Designing a minibinder for a Roseburia PilZ domain

The surface covered by the binder was a stretch of beta strands and their connecting loops on a PilZ domain-containing protein from Roseburia. Nonpolar side chains lay across its middle, with charged ones around the edges. The effects described here, structures and rankings alike, came from a structure prediction model and may not hold for real binding.

The target sequence, possibly a single domain of the full protein, was: MKLYELGTGEPVQVLVKVENASAEYDSTVAFGKEGILLIEPIRYDGKIINFSGDKVHISVIYMEDGIKPLIWEGCRMQTVQAGKEKYHAIVCKRDGMKWNRRQAYRQYLGLDGTLSIDSTRANHSVIVKDISATGVSFVGMPDMNYLSMGPFHLTFEDKASRLKVQLTGTAVRQEPVDETKVIVGCKVKQANLDLGTYVASKQKQEIARRHGN

The starting binder, 92 residues long, was: SFEEELDELKKELKILDKMKDEALRTGKVDKEKITKQMKKVYKKAKKLEKKIGSPKRYKRLHKLFLEFVAIARVILFEFLGIDNVDEFFAQF

Co-folded model of the target and the binder:
Amino acid sequence: MKLYELGTGEPVQVLVKVENASAEYDSTVAFGKEGILLIEPIRYDGKIINFSGDKVHISVIYMEDGIKPLIWEGCRMQTVQAGKEKYHAIVCKRDGMKWNRRQAYRQYLGLDGTLSIDSTRANHSVIVKDISATGVSFVGMPDMNYLSMGPFHLTFEDKASRLKVQLTGTAVRQEPVDETKVIVGCKVKQANLDLGTYVASKQKQEIARRHGN
Amino acid sequence: SFEEELDELKKELKILDKMKDEALRTGKVDKEKITKQMKKVYKKAKKLEKKIGSPKRYKRLHKLFLEFVAIARVILFEFLGIDNVDEFFAQF
């Protein structure tokens, strides 16, 4: 299936990757014709995002029959004007391929956080390393056994987003980094906000900052 | 009339589309001829844009504008080495 075979009005997602960041943006097909697809402009904070630069990798995602994700990788994308309206023009010569949406991407944070172990009620300073819709990792001390600590609360402040994130979880993995640090991978049980939305917002902010007007 | 001019625009757009299809098939294009055809289509579309008196007419013309921009983008990018479609048409 070619990208330009998508019909007017069909929902698509644009996956943008820049260095260590990636984000998905929702859009709608405006027009398809052999060789090119036009989609409704992607906006952030009211402004049309210009996804330009040699290090920007564009993919388009479409849910065939509403359930079968297809991806077109290696797309080229530009803002174009048609009459009085603006669109993103996308070119991809490859066929759509089956895509596994279950690959959870992780947003790097590097933020100071407080780990509170429920059983001991002790607070520990950690570095919150990265976060996904279902997981979080932090940097901890090598002499602690986080795998046996049981449930915990983790709190960190994201000043750039004006948010205080509070979550609960359990450690599922502990890997040494060096003699002074371990990385602890955790499954999130509950949070005071939708982590998927939070992660998506952080990724969109980073992409917009690097390639916005 | 609007209907007659819209039909003329559709005809000129089909000619341009056939030039694009042949260029994609052969890998070659007469740059002067296809540029003249793009200019002709663009000018007809802009002239009609000034005569829109209803939302229904706007939607019909806008659909042809979308098709034109798509075809023109393929021609400009693949065969003429021009990345900025809007800047190219601003000179007309």

Most of the starting contact came from the binder's third helix, which lay across the target's F31, I36, V80 and Y87. The first helix approached the target's K33 and E34, and the loop after the third helix met the target's Q78. At each step a script made one or more swaps in the template, meaning the best design so far, and the variant was ranked against it.

The first step was F65E. The binder's F65, on the third helix, had packed against the target's A82 and G83, where a strand runs into a loop. The variant ranked higher and became the template. E65 only grazed those residues, while the binder's H62 gained contact with A82 and its R73 packed against Q78. Alanine and glycine offer a large ring little cover, so a polar residue facing water may have suited this edge better and let the helix settle.

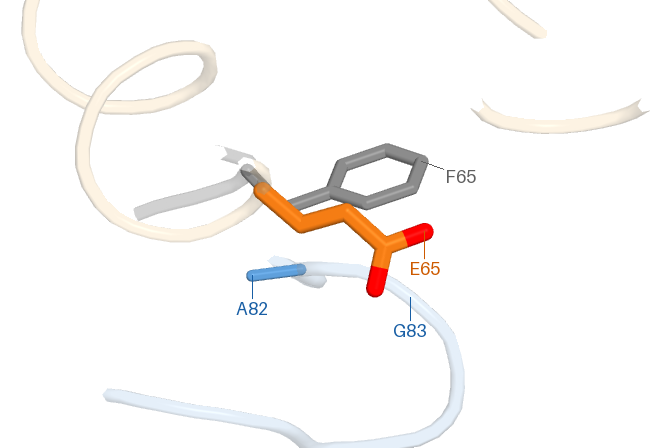
F65E beside the target's A82 and G83, with the old side chain in gray, the new one in orange and target residues in blue. Only one of the repeated predictions is pictured each time, with dashes for its possible hydrogen bonds; the text counts only contacts that most of the models share.

Step two combined K20Y+D83N+N84D. On the binder's first helix, K20 had only brushed the target's K33 and E34. In the binder's loop, D83 had made a backbone hydrogen bond to the target's Q78, which N84 scarcely reached. This design ranked far higher, and all three swaps were carried forward. Y20 packed on K33 and hydrogen-bonded to the backbone of E34, N83 kept the bond to Q78, and D84 had no steady contact. The binder's A70 also reached the target's L38, although contacts with G35, V80 and A82 were lost elsewhere. A tyrosine can rest its ring along a lysine's carbon chain while offering its hydroxyl to a backbone. That made Y20 a plausible contributor, but no swap was tested alone.

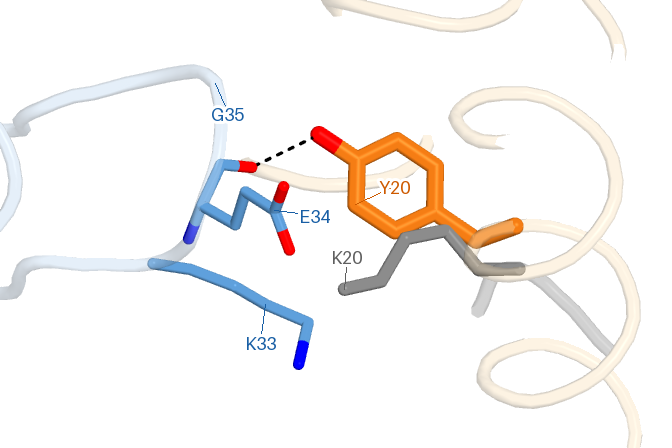
K20Y with the target's K33, E34 and G35.

Next came Y20N+E65D+V69M. The binder's Y20 had held the target's K33 and E34, E65 had skimmed A82 and G83, and V69, on the third helix, had packed on V80. The variant ranked far lower and was dropped. The model could not place it confidently, so there were no new contacts to read. Losing the tyrosine ring or crowding V80 with a longer methionine could each have done harm, but this step could not separate the causes.

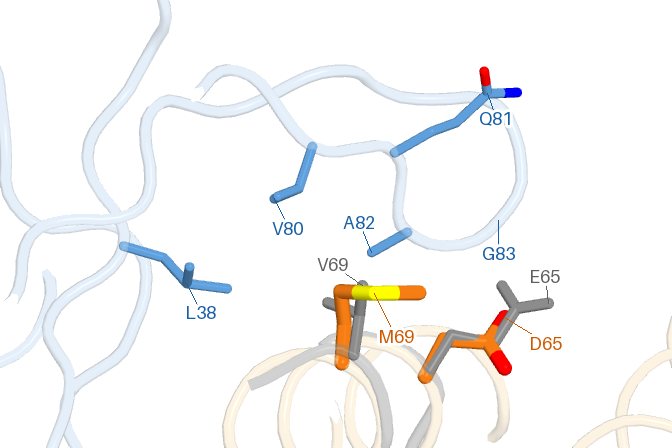
V69M and E65D near the target's L38, V80, Q81, A82 and G83.

In step four, R73E reversed a charge on the third helix. The binder's R73 had packed on the target's I36 and V80 and hydrogen-bonded to Q78. The swap ranked higher and joined the template. E73 kept the packing on I36 and V80 and, in place of the hydrogen bond, formed a salt bridge with the target's R76. The likely gain was electrostatic: an acid now stood near a target arginine where a positive charge had been, and glutamate still had enough carbon chain to cover the nonpolar neighbors.

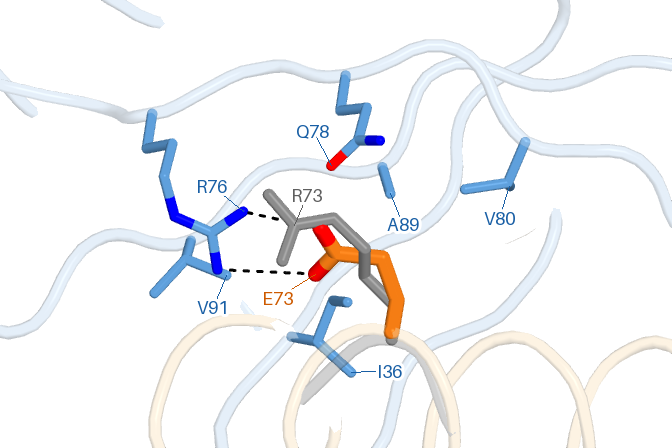
R73E among the target's I36, R76, Q78, V80, A89 and V91.

E67A shortened a third-helix residue that had packed on the target's F31 and K33 and formed a salt bridge with K33. The ranking hardly moved, and the template kept E67. A67 still touched F31 but no longer reached K33. The salt bridge was apparently dispensable, perhaps because ion pairs exposed to water often contribute little, and because the binder's D17 and Y20 also engaged that lysine.

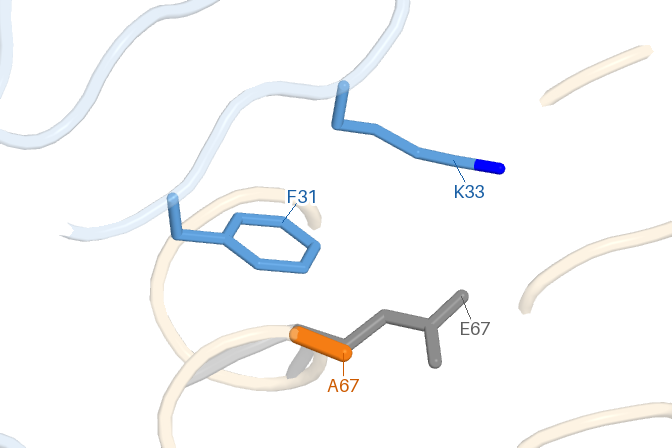
E67A next to the target's F31 and K33.

Step six tried L24Y on the first helix, where the binder's L24 had rested against the target's E34. It ranked lower and was set aside. Y24 touched both E34 and G35, and the surroundings shifted. The binder's D21 paired with K33 as E67 let go of it, while E73 and the backbone of V85 hydrogen-bonded to Q78. The larger ring may have nudged the binder out of its preferred seat, though the contacts did not clearly explain the decline. Extra contacts did not guarantee a better design.

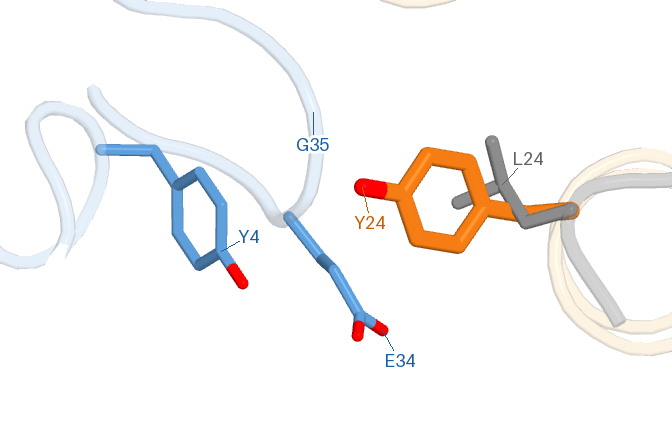
L24Y with the target's Y4, E34 and G35.

The next swap, E49Q, removed a charge from the binder's second helix, at a residue that had only a glancing contact with the target's G83. The variant ranked level with the template and was not kept. Q49 was just as peripheral, although the binder's E65 and L66 now packed on A82. With so little target surface in reach, the charge at this position probably mattered little.

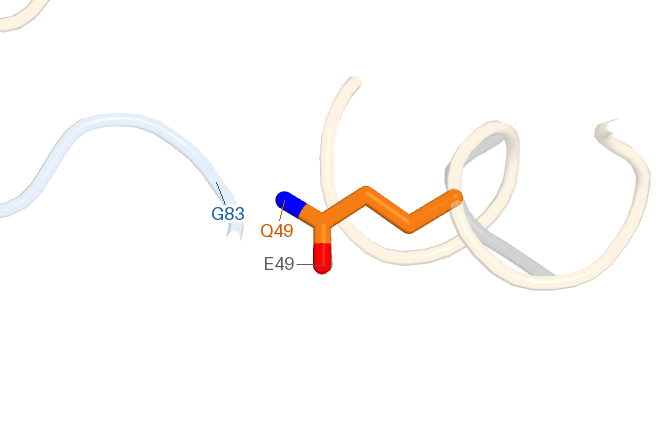
E49Q near the target's G83.

Step eight was A70I. The binder's A70 sat in the middle of the third helix, against the target's F31 and L38. With isoleucine there, the design ranked far lower, and the alanine stayed. No reliable arrangement of the complex emerged. Because this was a single swap, the loss could be assigned to position 70, and crowding was the likely reason. Where a helix lies close against a sheet, a methyl group may fill all the available room, and a branched side chain would hold the surfaces apart.

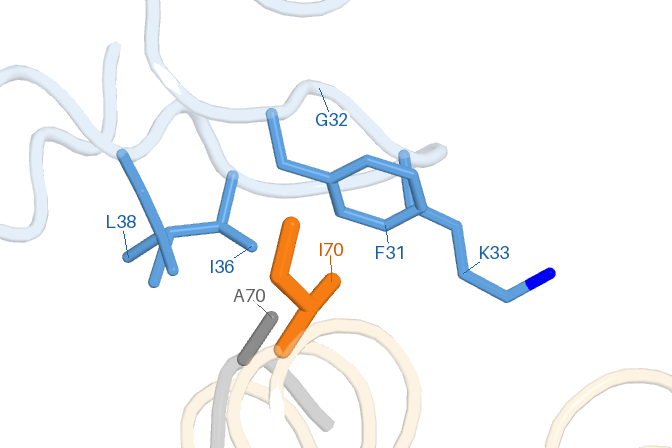
A70I facing the target's F31, G32, K33, I36 and L38.

One helical turn away, L66A trimmed a leucine that had packed on the target's aromatic F31 and Y87. This variant ranked lower, leaving the template unchanged. A66 made only faint contact with F31, L38 and A82. The binder's V69 reached A82 and new hydrogen bonds formed to Q78, but E67 lost its packing on K33 and E73 its packing on V80. Alanine was probably too small to cover the aromatic surface, and the adjustments around it did not compensate.

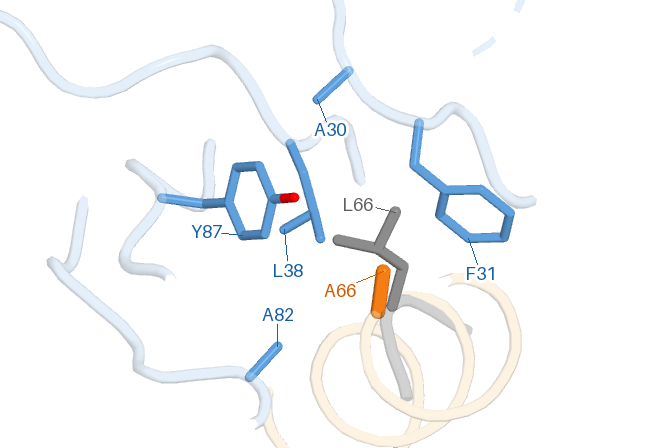
L66A among the target's A30, F31, L38, A82 and Y87.

Step ten made E65D by itself, at the binder residue that had lightly touched the target's A82 and G83. There was no real change in rank, so E65 remained. D65 packed on A82, as did the binder's L66. This edge seemed to accept either acid, which suggested that the steep fall in step three came from Y20N, V69M or the combination, rather than from E65D alone.

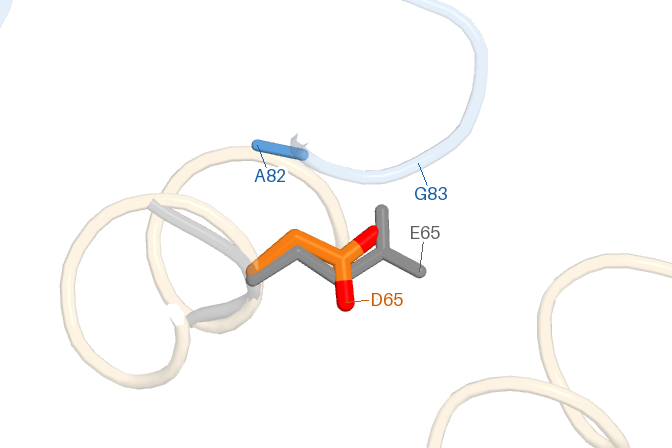
E65D beside the target's A82 and G83.

V69Y+I71W+V85Q followed. On the third helix, V69 had packed on the target's V80 and I71 on K33, while V85, on the fourth helix, had been just within reach of Q78. The trio ranked far lower and was discarded. The prediction gave no trustworthy binding position. Adding large aromatic rings to a closely fitted helix may have overfilled the interface, but the individual swaps could not be judged.

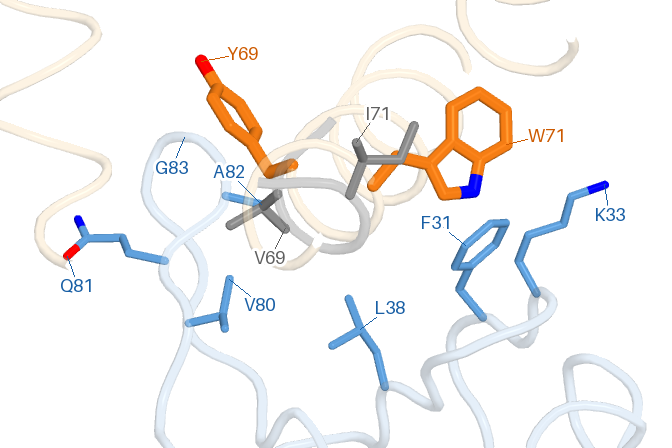
V69Y and I71W with the target's F31, K33, L38, V80, Q81, A82 and G83.

Step twelve returned to the binder's L66, which lay against the target's F31 and Y87, with L66Q. The result ranked far lower, and leucine was retained. Here the model was unsure where the binder sat. Glutamine is close to leucine in size, but its amide needs hydrogen-bond partners. Pressing a polar group onto this largely nonpolar patch probably cost more than the gap that alanine had left.

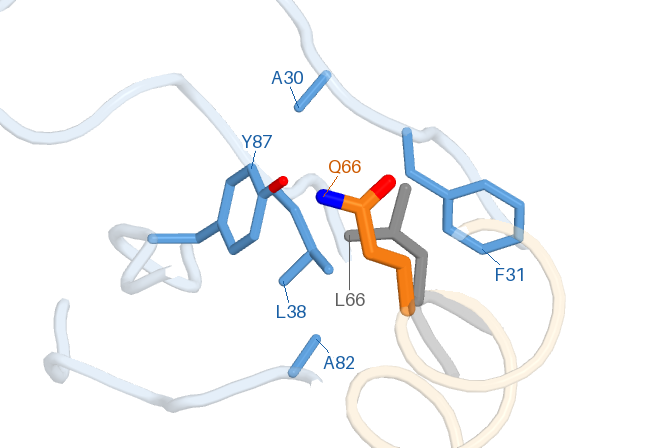
L66Q, laid onto the template's pose, with the target's A30, F31, L38, A82 and Y87.

F77R changed a residue toward the end of the third helix, where the binder's F77 had packed on the target's R76. It ranked about the same and was not adopted. R77 still packed on R76, despite their like charges, and added a hydrogen bond to Q78, while the binder's E78 lost its salt bridge with K93. Arginines can stack through their flat ends much as a ring stacks on arginine, so the gains and losses may have roughly cancelled.

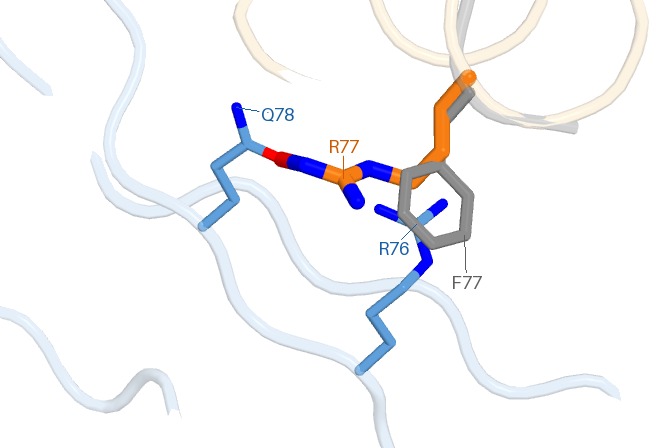
F77R with the target's R76 and Q78.

In step fourteen, L66I rearranged the branching of the binder side chain that had covered the target's F31 and Y87. The two designs ranked alike, and the template kept its leucine. I66 packed on the same aromatic residues, while the binder's E65 gained contact with A82 and E67 lost its packing on K33. Read with the alanine and glutamine results, this suggested that the site needed nonpolar bulk but was tolerant about its exact shape.

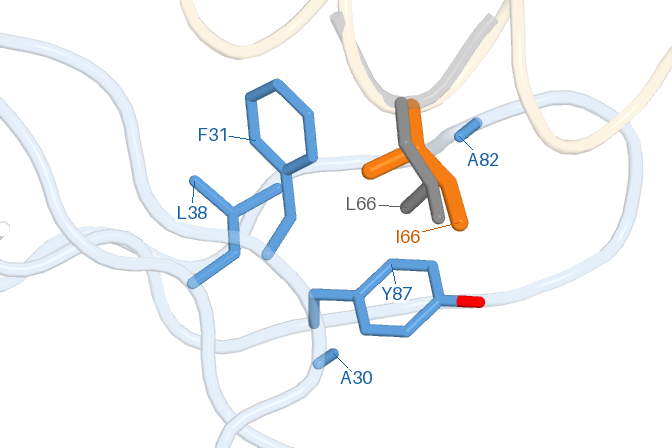
L66I among the target's A30, F31, L38, A82 and Y87.

F77E then put an acid where the binder's phenylalanine had leaned on the target's R76. The design ranked lower and was not carried forward. E77 did form a salt bridge with R76, but the binder's E73 lost its own. The new acid seemed merely to take over its neighbor's partner, while giving up the packing that both phenylalanine and arginine had supplied.

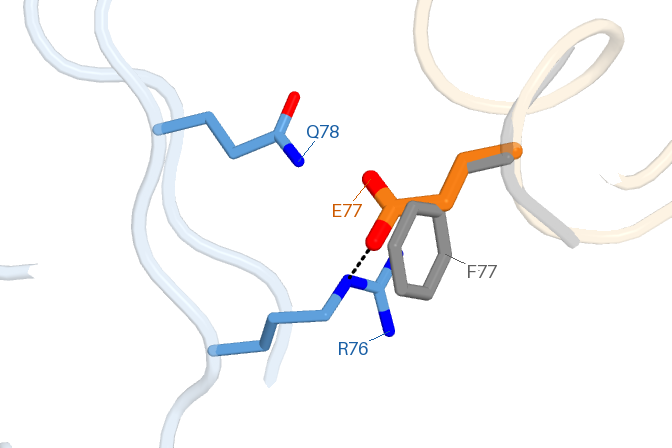
F77E with the target's R76 and Q78.

Step sixteen made E67D+V69L+E73D, all on the third helix. E67 had touched the target's F31 and paired with K33, V69 had packed on V80, and E73 had covered I36 and V80 while pairing with R76. The variant ranked far lower, so the template stood. Its placement on the target was too uncertain to interpret. Aspartate has less reach than glutamate and favors helices less, and leucine may have crowded V80. Every variant that enlarged V69 had fallen sharply, but always alongside other swaps, so that position remained only a suspect.

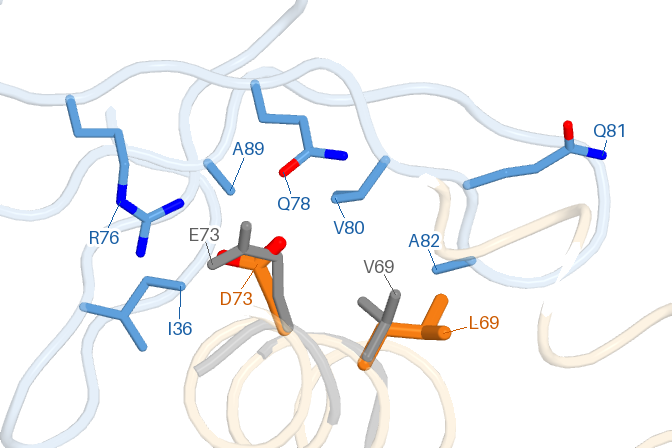
E73D and V69L, laid onto the template's pose, with the target's I36, R76, Q78, V80, Q81, A82 and A89.

The best design overall was the template from step four, carrying K20Y+F65E+R73E+D83N+N84D. It ranked far higher than the starting binder, and its interface was predicted with confidence.

Its sequence was: SFEEELDELKKELKILDKMYDEALRTGKVDKEKITKQMKKVYKKAKKLEKKIGSPKRYKRLHKLELEFVAIAEVILFEFLGINDVDEFFAQF

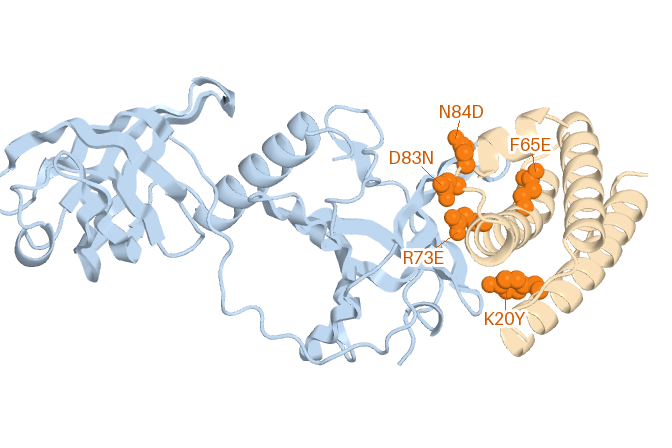
The whole final complex, with the target in pale blue, the binder in pale orange and side chains that differ from the start as orange spheres.

For this target, the predictions favored a helix fitted closely to the nonpolar middle of the sheet. Binder position 66 needed leucine or isoleucine against the target's F31 and Y87, and position 70 did best with a small alanine against F31 and L38. The binder's V69 and V74 extended that packing over V80 and I36, and H62 hydrogen-bonded to Y87, though none of these was tested alone. Around this core, the predictions favored glutamate at 73 to pair with the target's R76, a side chain able to pack on R76 at 77, and an acid over phenylalanine at 65. Tyrosine at 20, against K33 and the E34 backbone, belonged to the swaps that brought the largest gain, while the charges at 49 and 67 seemed optional. The changes to avoid were added bulk at 70 and possibly 69, a small or polar residue at 66, tyrosine at 24, and an acid at 77 competing with E73 for the same target arginine.